# Shaping a minibinder for the chaperone FliS

Our target is FliS, a bacterial chaperone that escorts flagellin before its secretion. The site we are looking at spans several helices and adjoining loops, with a mixture of nonpolar, polar and charged side chains.

Here is the target: MKYPKGIKAYKNTAVGTADQKDLILICYDEALKSLQVGKECYLRKEFEEKARQFIRAQDFISELLCSLNMQAGGEIARNLSAIYKFCLQHIVQGDVSGNMRAIDDIIKMLLELRSAWAQLDMRSQVESRPEEVTGEAREFSVGA

And here is our starting minibinder, 72 residues long: MKKLSGKERLKRFLRRRLDGDSDSRSRSYYYTQYYIADADDDQSVDDFKEYVSAMFEAFKNKKVKKLLLDVL

Folding the sequences together gives this model.
């Protein structure tokens, strides 16, 4: 076995029990890790591993982009889509040109977005009881 | 095949990716490469900052909490 199974099994178990916010945070963390490792590889002149790591970062960001519900998400989903597209484009440009400042700018912005996601208080959303969009219990009273 | 919610889609993707072995690339990666190639990719860093600022306003507005449940 090439990999310690305990570490992989632990991460897979965390994914299985993660709520929606935690899944988003895991994707951000993996993308950020790959960007940071790719930058370190560039600095150490390990260019093949650098490219592999930047592609891995793109893979996680692409999944975030493709997981957006553009129909239900409206303007917010469009803004996230634009942010993720920009990240993808500039990771490629930074990788190809060796511009690690562009990579750093993406890392900083993804960290800020991650912090915003992490600060969202999802605990008031107990398990599967979503807030109602109109937010009125009186609608149910009227219908009853 | 039933349509997966964004949450279930992320779960499946993460389980495969956190295996951590090969250079496998997801279907999403290949699909977004077409997005990027088709879209105008000359957007400035200033445009990007404006999009990020709009997202921070949405986060403060708590509307994102509802949209997160539906966006993914």
């Amino acid at each position: 076995m090439k990999y310690p199974k305990g570490i992989k099994a632990y991460k897979n178990t965390a994914v299985g029990t993660a709520d929606q916010k935690d899944l988003i945070l895991i994707c951000y963390d993996e993308a950020l890790k790959s960007l940071q490792v790719g930058k370190e590889c560039y600095l150490r002149k390990e260019f093949e591993e650098k490219a592999r790591q930047f592609i891995r970062a793109q893979d996680f960001i692409s999944e975030l982009l493709c997981s957006l519900n553009m129909q239900a998400g409206g303007e917010i989903a469009r803004n996230l889509s634009a942010i993720y597209k920009f990240c993808l484009q500039h990771i490629v440009q930074g990788d190809v040109s060796g511009n690690m400042r562009a990579i750093d700018d993406i890392i900083k912005m993804l960290l800020e977005l991650r912090s915003a996601w992490a600060q969202l208080d999802m605990r008031s959303q107990v398990e599967s009881r979503p807030e109602e969009v109109t937010g009125e219990a009186r609608e149910f009273s009227v219908g009853a | 095949m039933k349509k997966l919610s964004g949450k279930e889609r992320l779960k499946r993707f993460l389980r495969r990716r956190l295996d951590g072995d090969s250079d496998s690339r997801s279907r999403s990666y290949y699909y977004t490469q077409y997005y990027i190639a088709d879209a105008d990719d000359d957007q400035s860093v200033d445009d990007f900052k404006e999009y990020v600022s709009a997202m921070f306003e949405a986060f403060k507005n708590k509307k994102v909490k509802k949209l997160l449940l539906d966006v993914l």

Every structure we discuss is modelled, so take each effect on binding as a prediction rather than a measurement. Each trial makes one or two replacements in the best binder so far, which we call the incumbent.

## Trial 1: L72F

The predicted consequence of L72F is stronger binding. The starting design has no reliable placement on FliS, so we cannot say what its terminal leucine does. Phenylalanine settles against the target's I24, L64, S67, L68 and W117. That is a mostly hydrophobic pocket, and a broad aromatic ring plausibly fills it well enough to anchor the binder. This variant becomes the incumbent.

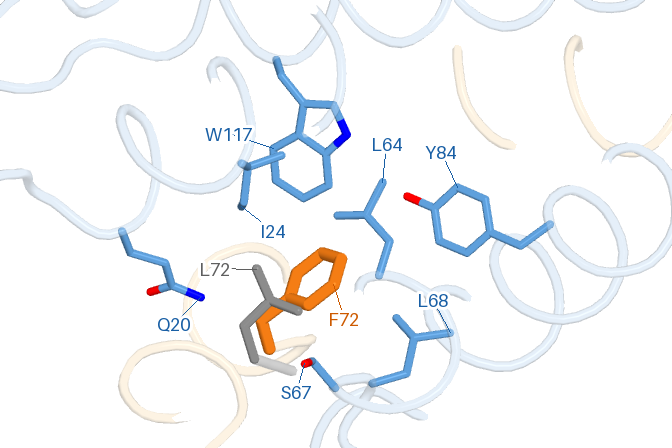
L72F is shown with the old side chain in gray, the new one in orange, and FliS residues including I24, L64, L68 and W117 in blue. Each close-up shows one of several predicted models, with close polar atoms joined by dashes; the text counts only contacts that most of the models share.

## Trial 2: D41Q and L69T

D41Q with L69T appears inconsequential for predicted binding. The loop aspartate has no consistent partner, while glutamine touches FliS Q89 and hydrogen-bonds to Q93. Meanwhile, binder position 69 loses its backbone hydrogen bond to FliS Q20 and its packing against M122. Gains and losses may cancel, and we keep the incumbent.

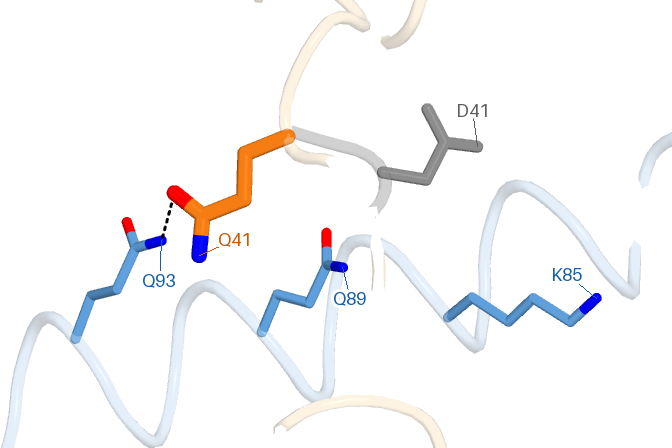
D41Q is shown beside FliS K85, Q89 and Q93.

## Trial 3: M1F and L14E

M1F with L14E goes down as a large regression in predicted binding, and we discard both. The variant no longer settles into a dependable position. In the incumbent, M1 makes no lasting contact, but L14, in the first helix, nestles among FliS V15, L23, I26, C27 and F60. Burying a charge there is the likely problem, although the replacements are not tested separately.

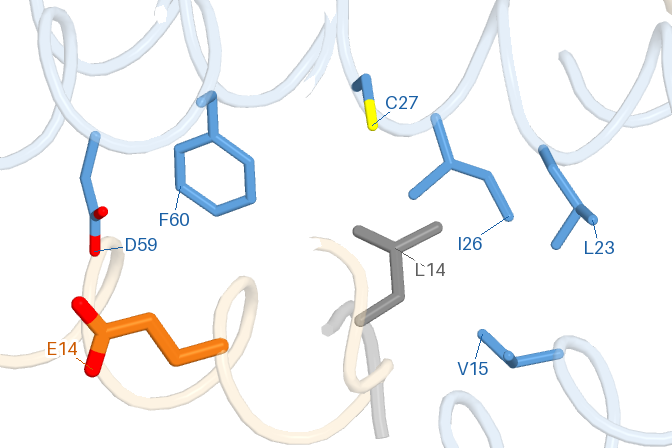
L14E is overlaid on the earlier design's pose, among FliS V15, L23, I26, C27 and F60.

## Trial 4: V71A

V71A versus the incumbent: the predicted advantage goes to the variant, which we adopt. This fourth-helix position keeps its backbone hydrogen bond with FliS N69, while its packing shifts from the target's I76 to A77. The binder's L10 also picks up FliS L64. Perhaps the smaller side chain lets the binder sit more snugly.

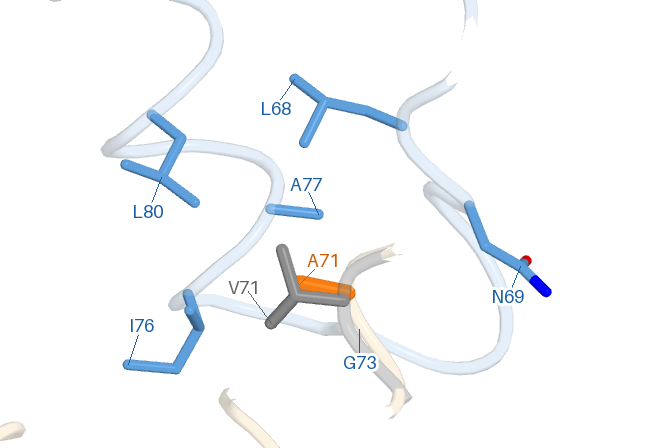
V71A is shown near FliS N69, I76 and A77.

## Trial 5: V64K and L69R

V64K with L69R is a predicted gain for binding, and both carry forward. In the fourth helix, V64 has no regular partner, whereas lysine forms a salt bridge with FliS E75. Binder position 69 keeps its backbone bond to FliS Q20 and exchanges the target's L120 for M122. The new charge pair is an appealing explanation, but we cannot divide the credit.

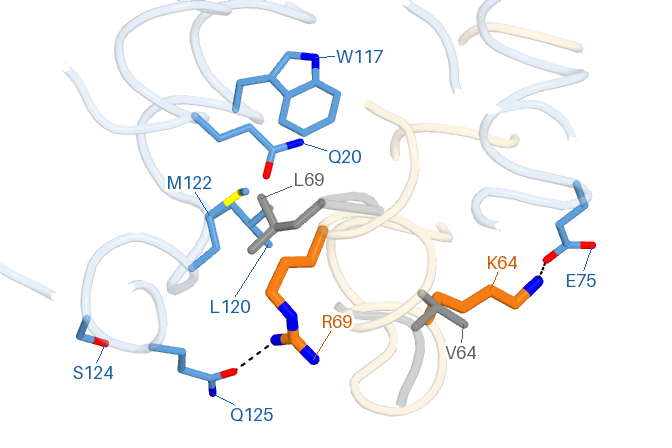
V64K and L69R are shown with FliS Q20, E75, L120 and M122.

## Trial 6: S26A and T32G

Here's the takeaway for S26A with T32G: predicted binding deteriorates. The binder's loop residue S26 hydrogen-bonds to FliS D59 through both backbone and side chain, and alanine keeps neither bond. In the second helix, T32 bonds to FliS S62 and rests against L65 and L88; glycine merely grazes the target's Q58 and V92, and may also loosen the helix. Either replacement could hurt, and we keep neither.

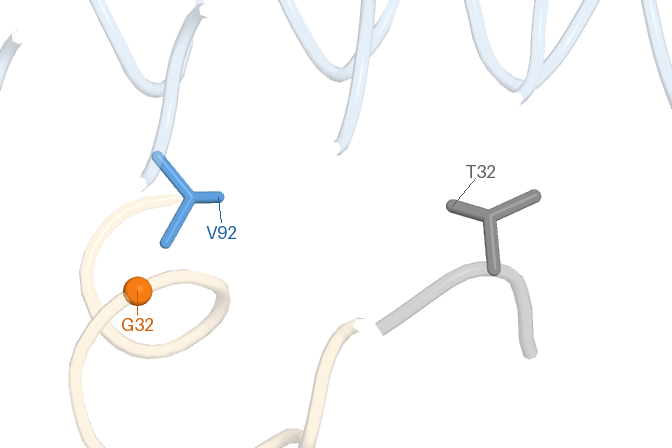
T32G is shown near FliS V92, with the old binder overlaid on the new pose.

## Trial 7: F59Y

The consequence of F59Y is greatly weakened binding in the prediction, so phenylalanine stays. From the third helix, F59 lies against FliS A116, W117 and L120. Tyrosine meets the target's I76 instead, and other contacts rearrange, breaking the salt bridge from binder K64 to FliS E75. All we have added is a hydroxyl, which suggests this nonpolar patch has no room or no partner for it.

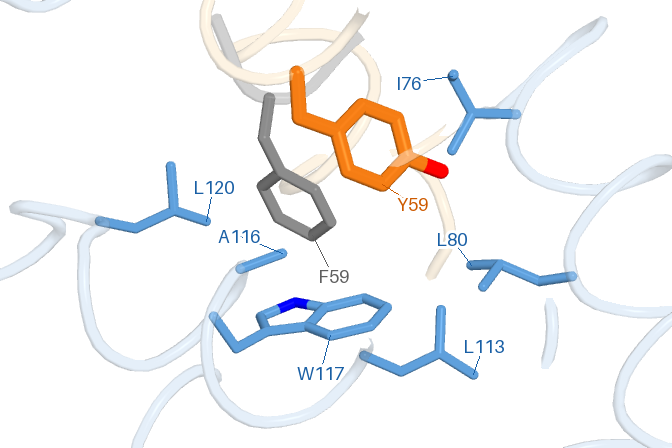
F59Y is shown with FliS I76, A116, W117 and L120.

## Trial 8: Q43F and R69T

Q43F with R69T appears to make little difference to computed binding. The loop glutamine only brushes FliS A82, F86 and Q89, whereas phenylalanine packs against the first two, without an evident net benefit. Threonine preserves arginine's contacts with FliS Q20 and M122; the bond to Q20 uses the binder's backbone, which may explain the tolerance. The incumbent stands.

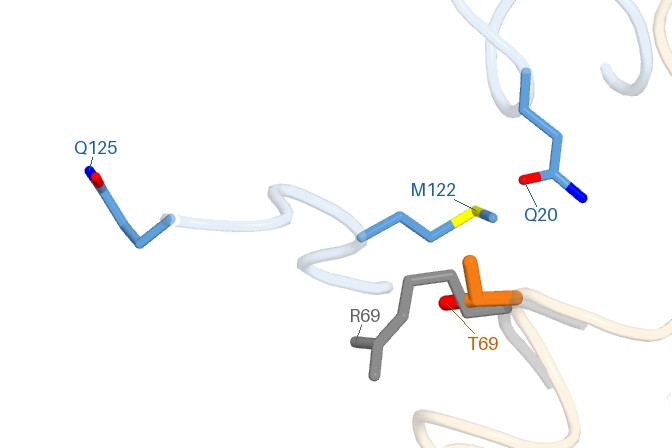
R69T is shown beside FliS Q20, M122 and Q125.

## Trial 9: D42N

For D42N, we note essentially no change from the incumbent in predicted binding. Neither aspartate nor asparagine holds a contact with FliS from this loop position in this comparison, so removing the charge presumably disturbs little. We stay with aspartate.

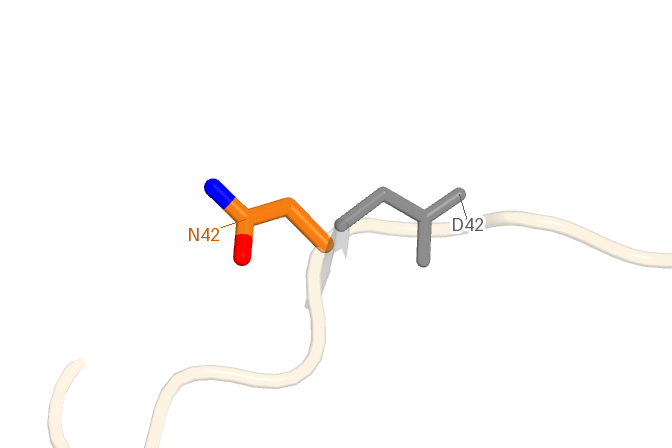
D42N is shown with no FliS residue close enough to draw.

## Trial 10: K11L and F72V

K11L with F72V versus the incumbent: the incumbent has the predicted advantage and stays. In the first helix, leucine adds FliS V15 to lysine's contact with L23. At the binder's tip, valine retains FliS Q20, I24 and W117 and gains a backbone bond to Q20, but gives up L64, S67, L68 and Y84. An underfilled pocket seems the likelier cause, though the pairing leaves that open.

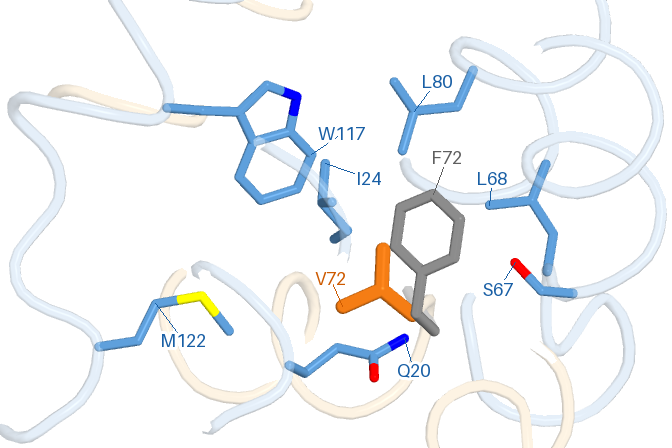
F72V is shown among FliS Q20, I24, S67, L68 and W117.

## Trial 11: L10F and S26L

L10F with S26L is a predicted loss for binding, and we drop both. The first helix's L10 already touches FliS L23, E63, L64 and S67; phenylalanine extends that to Q20, I24 and C27. Leucine at binder position 26, however, forfeits the hydrogen bonds to FliS D59. Those bonds may outweigh the added packing, or the ring may crowd its neighbours.

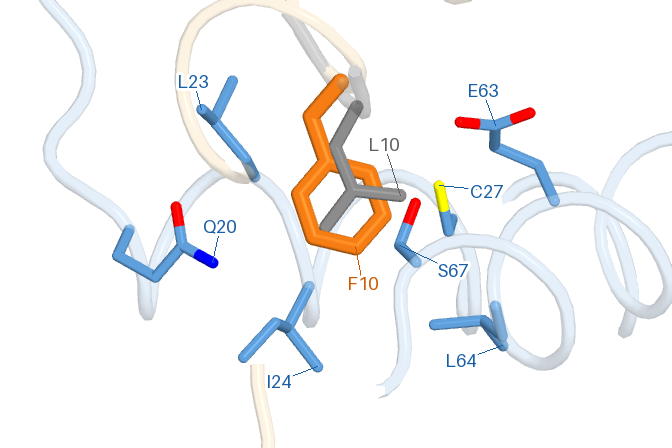
L10F is shown with FliS Q20, L23, I24, C27, E63, L64 and S67.

## Trial 12: L67Q

The takeaway for L67Q is that modelled binding holds steady. Like leucine, glutamine lies against FliS G73 and I76 from the fourth helix, and it adds a hydrogen bond to the backbone of G73. That bond may only repay the cost of taking an amide out of water. Leucine remains.

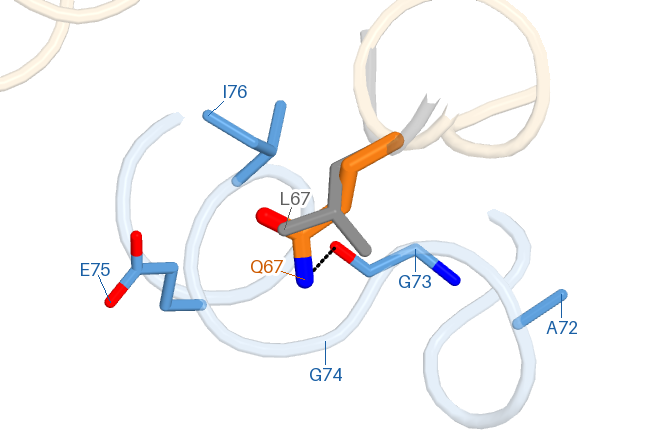
L67Q is shown along FliS A72 through I76.

## Trial 13: F13L

The expected consequence of F13L is weaker binding. In the first helix, phenylalanine spreads across FliS D59, F60 and E63. Leucine reaches only the last two, and the binder also loses touch with FliS E30 through L18 and with G73 through L67. The flat ring probably covers this surface better, and we retain it.

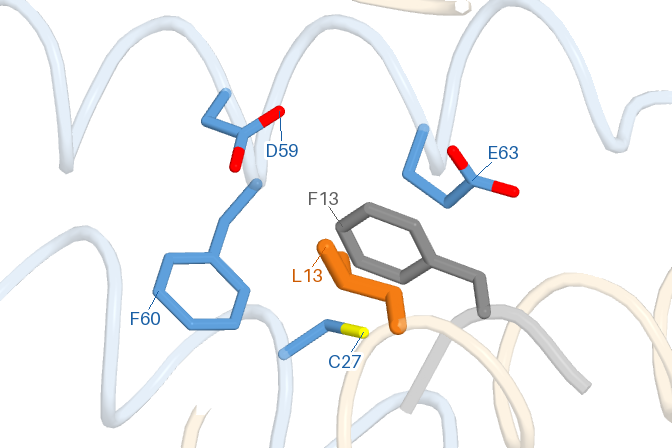
F13L is shown against FliS C27, D59, F60 and E63.

## Trial 14: S26H

S26H appears detrimental to predicted binding, so serine stays. Histidine loses the bonds to FliS D59, and the binder's nearby S28 lets go of FliS S62 and E63. This time position 26 changes alone. Since alanine, leucine and histidine all lose the same partner, we can infer that a small hydrogen-bond donor suits this spot.

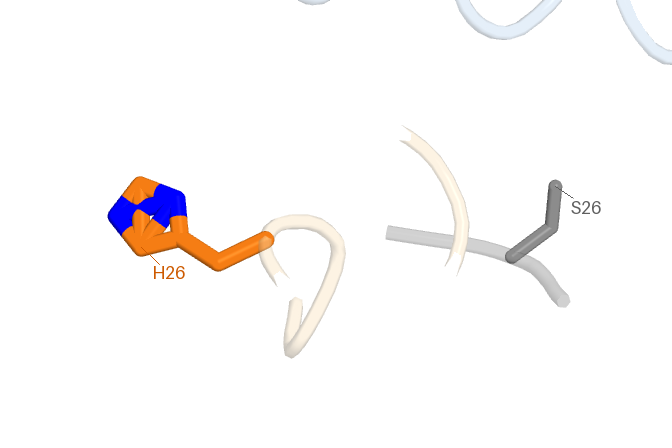
S26H is shown with the old binder overlaid on the new pose and no FliS residue near enough to draw.

## Trial 15: Y35L and Q43V

Y35L with Q43V counts as a predicted improvement on the incumbent, and we take both. In the second helix, leucine keeps tyrosine's contact with FliS K85. In the loop, valine turns a glancing approach into packing against FliS A82 and F86. Yet phenylalanine makes those same contacts in trial 8 without a net gain, so contacts alone do not explain this result.

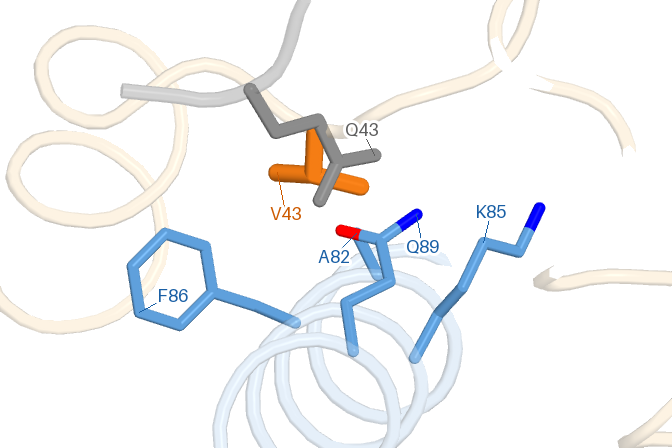
Q43V is shown near FliS A82, K85, F86 and Q89.

## Trial 16: K11Y and Y51L

K11Y with Y51L versus the incumbent is a tie in predicted binding. Binder position 11 trades FliS L23 for V15, one nonpolar neighbour for another. In the third helix, leucine keeps tyrosine's contacts with FliS N79 and I83 but drops A82. Small gains elsewhere may compensate, and neither replacement carries forward.

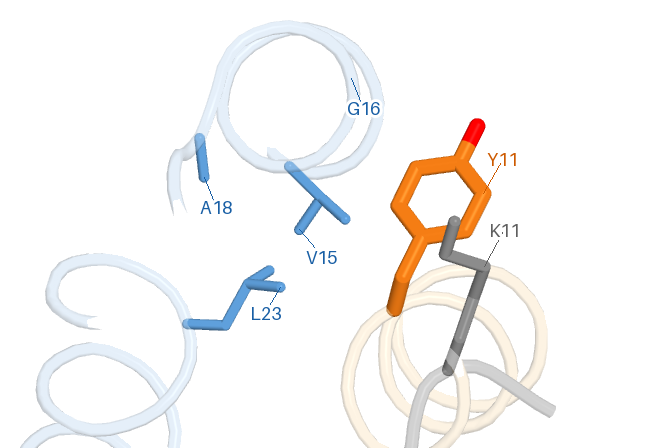
K11Y is shown with FliS V15, G16, A18 and L23.

## Trial 17: K11R and V43I

K11R with V43I is a gain for computed binding, and both join the incumbent. Where lysine touches only FliS L23, arginine also packs against V15 and hydrogen-bonds to the backbone of V15, G16 and A18. Its guanidinium group is well suited to engaging several carbonyls at once. Isoleucine adds FliS K85 to valine's contacts with A82 and F86. Either replacement, or both, may be responsible.

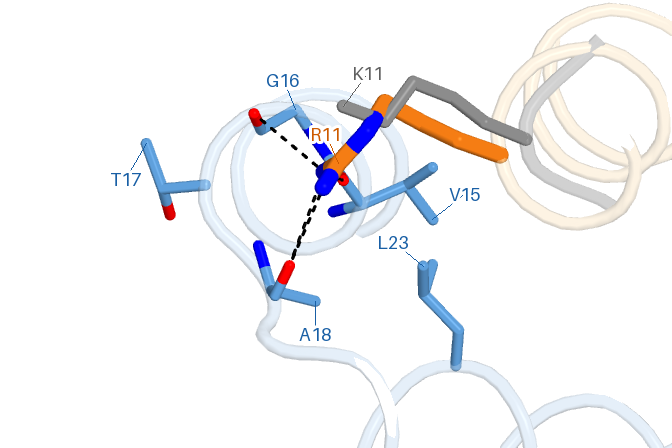
K11R is shown beside FliS V15, G16, T17, A18 and L23.

## Trial 18: D19A and Q33R

Our takeaway for D19A with Q33R: predicted binding holds about level. The first helix's D19 hydrogen-bonds to FliS N12, and the second helix's Q33 to FliS Q58; their replacements scarcely reach those partners. The bonds may be dispensable, or a new salt bridge from binder D23 to FliS R52 may offset them. The incumbent stays.

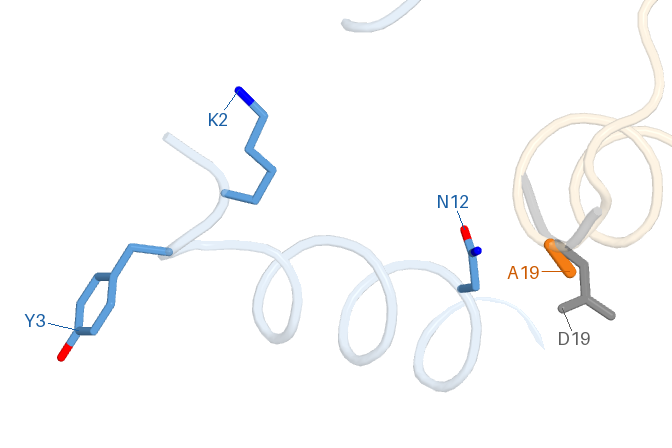
D19A is shown near FliS K2, Y3 and N12.

## What FliS wants from a binder

The overall best design comes from trial 17 and is predicted to bind far better than the start, with a confidently modelled interface. It carries K11R, Y35L, Q43I (by way of valine), V64K, L69R, V71A and L72F.

Here is its sequence: MKKLSGKERLRRFLRRRLDGDSDSRSRSYYYTQYLIADADDDISVDDFKEYVSAMFEAFKNKKKKKLLRDAF

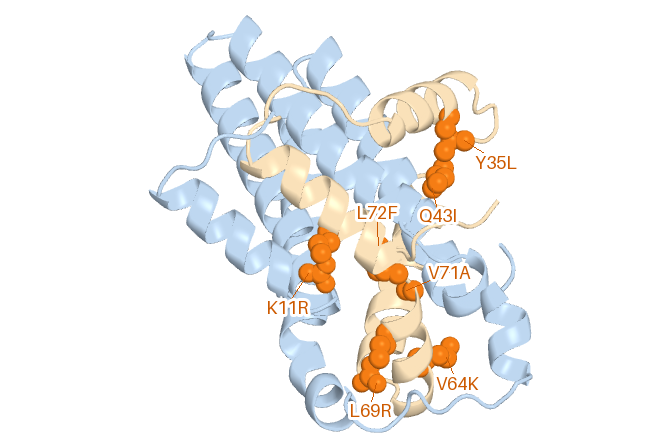
The final complex shows FliS in pale blue and the binder in pale orange, with side chains that differ from the start as orange spheres.

The predictions favor well-fitted hydrophobic anchors: phenylalanine at binder position 72 for the pocket around FliS I24, L68 and W117, at 59 for FliS A116, W117 and L120, and at 13 against FliS F60. They also prefer alanine to valine at 71 and, on paired evidence, a nonpolar residue at 14.

Among polar contacts, they most clearly favor serine at 26, facing FliS D59. Arginine at 11 toward the target's backbone, lysine at 64 toward FliS E75, and a branched nonpolar residue at 43 toward FliS F86 all look useful, though each succeeds only alongside another replacement.

Finally, the predictions steer us away from shrinking the rings at 13 and 72, adding a hydroxyl at 59, or replacing the serine at 26. More tentatively, they disfavor a charge at 14 and glycine at 32.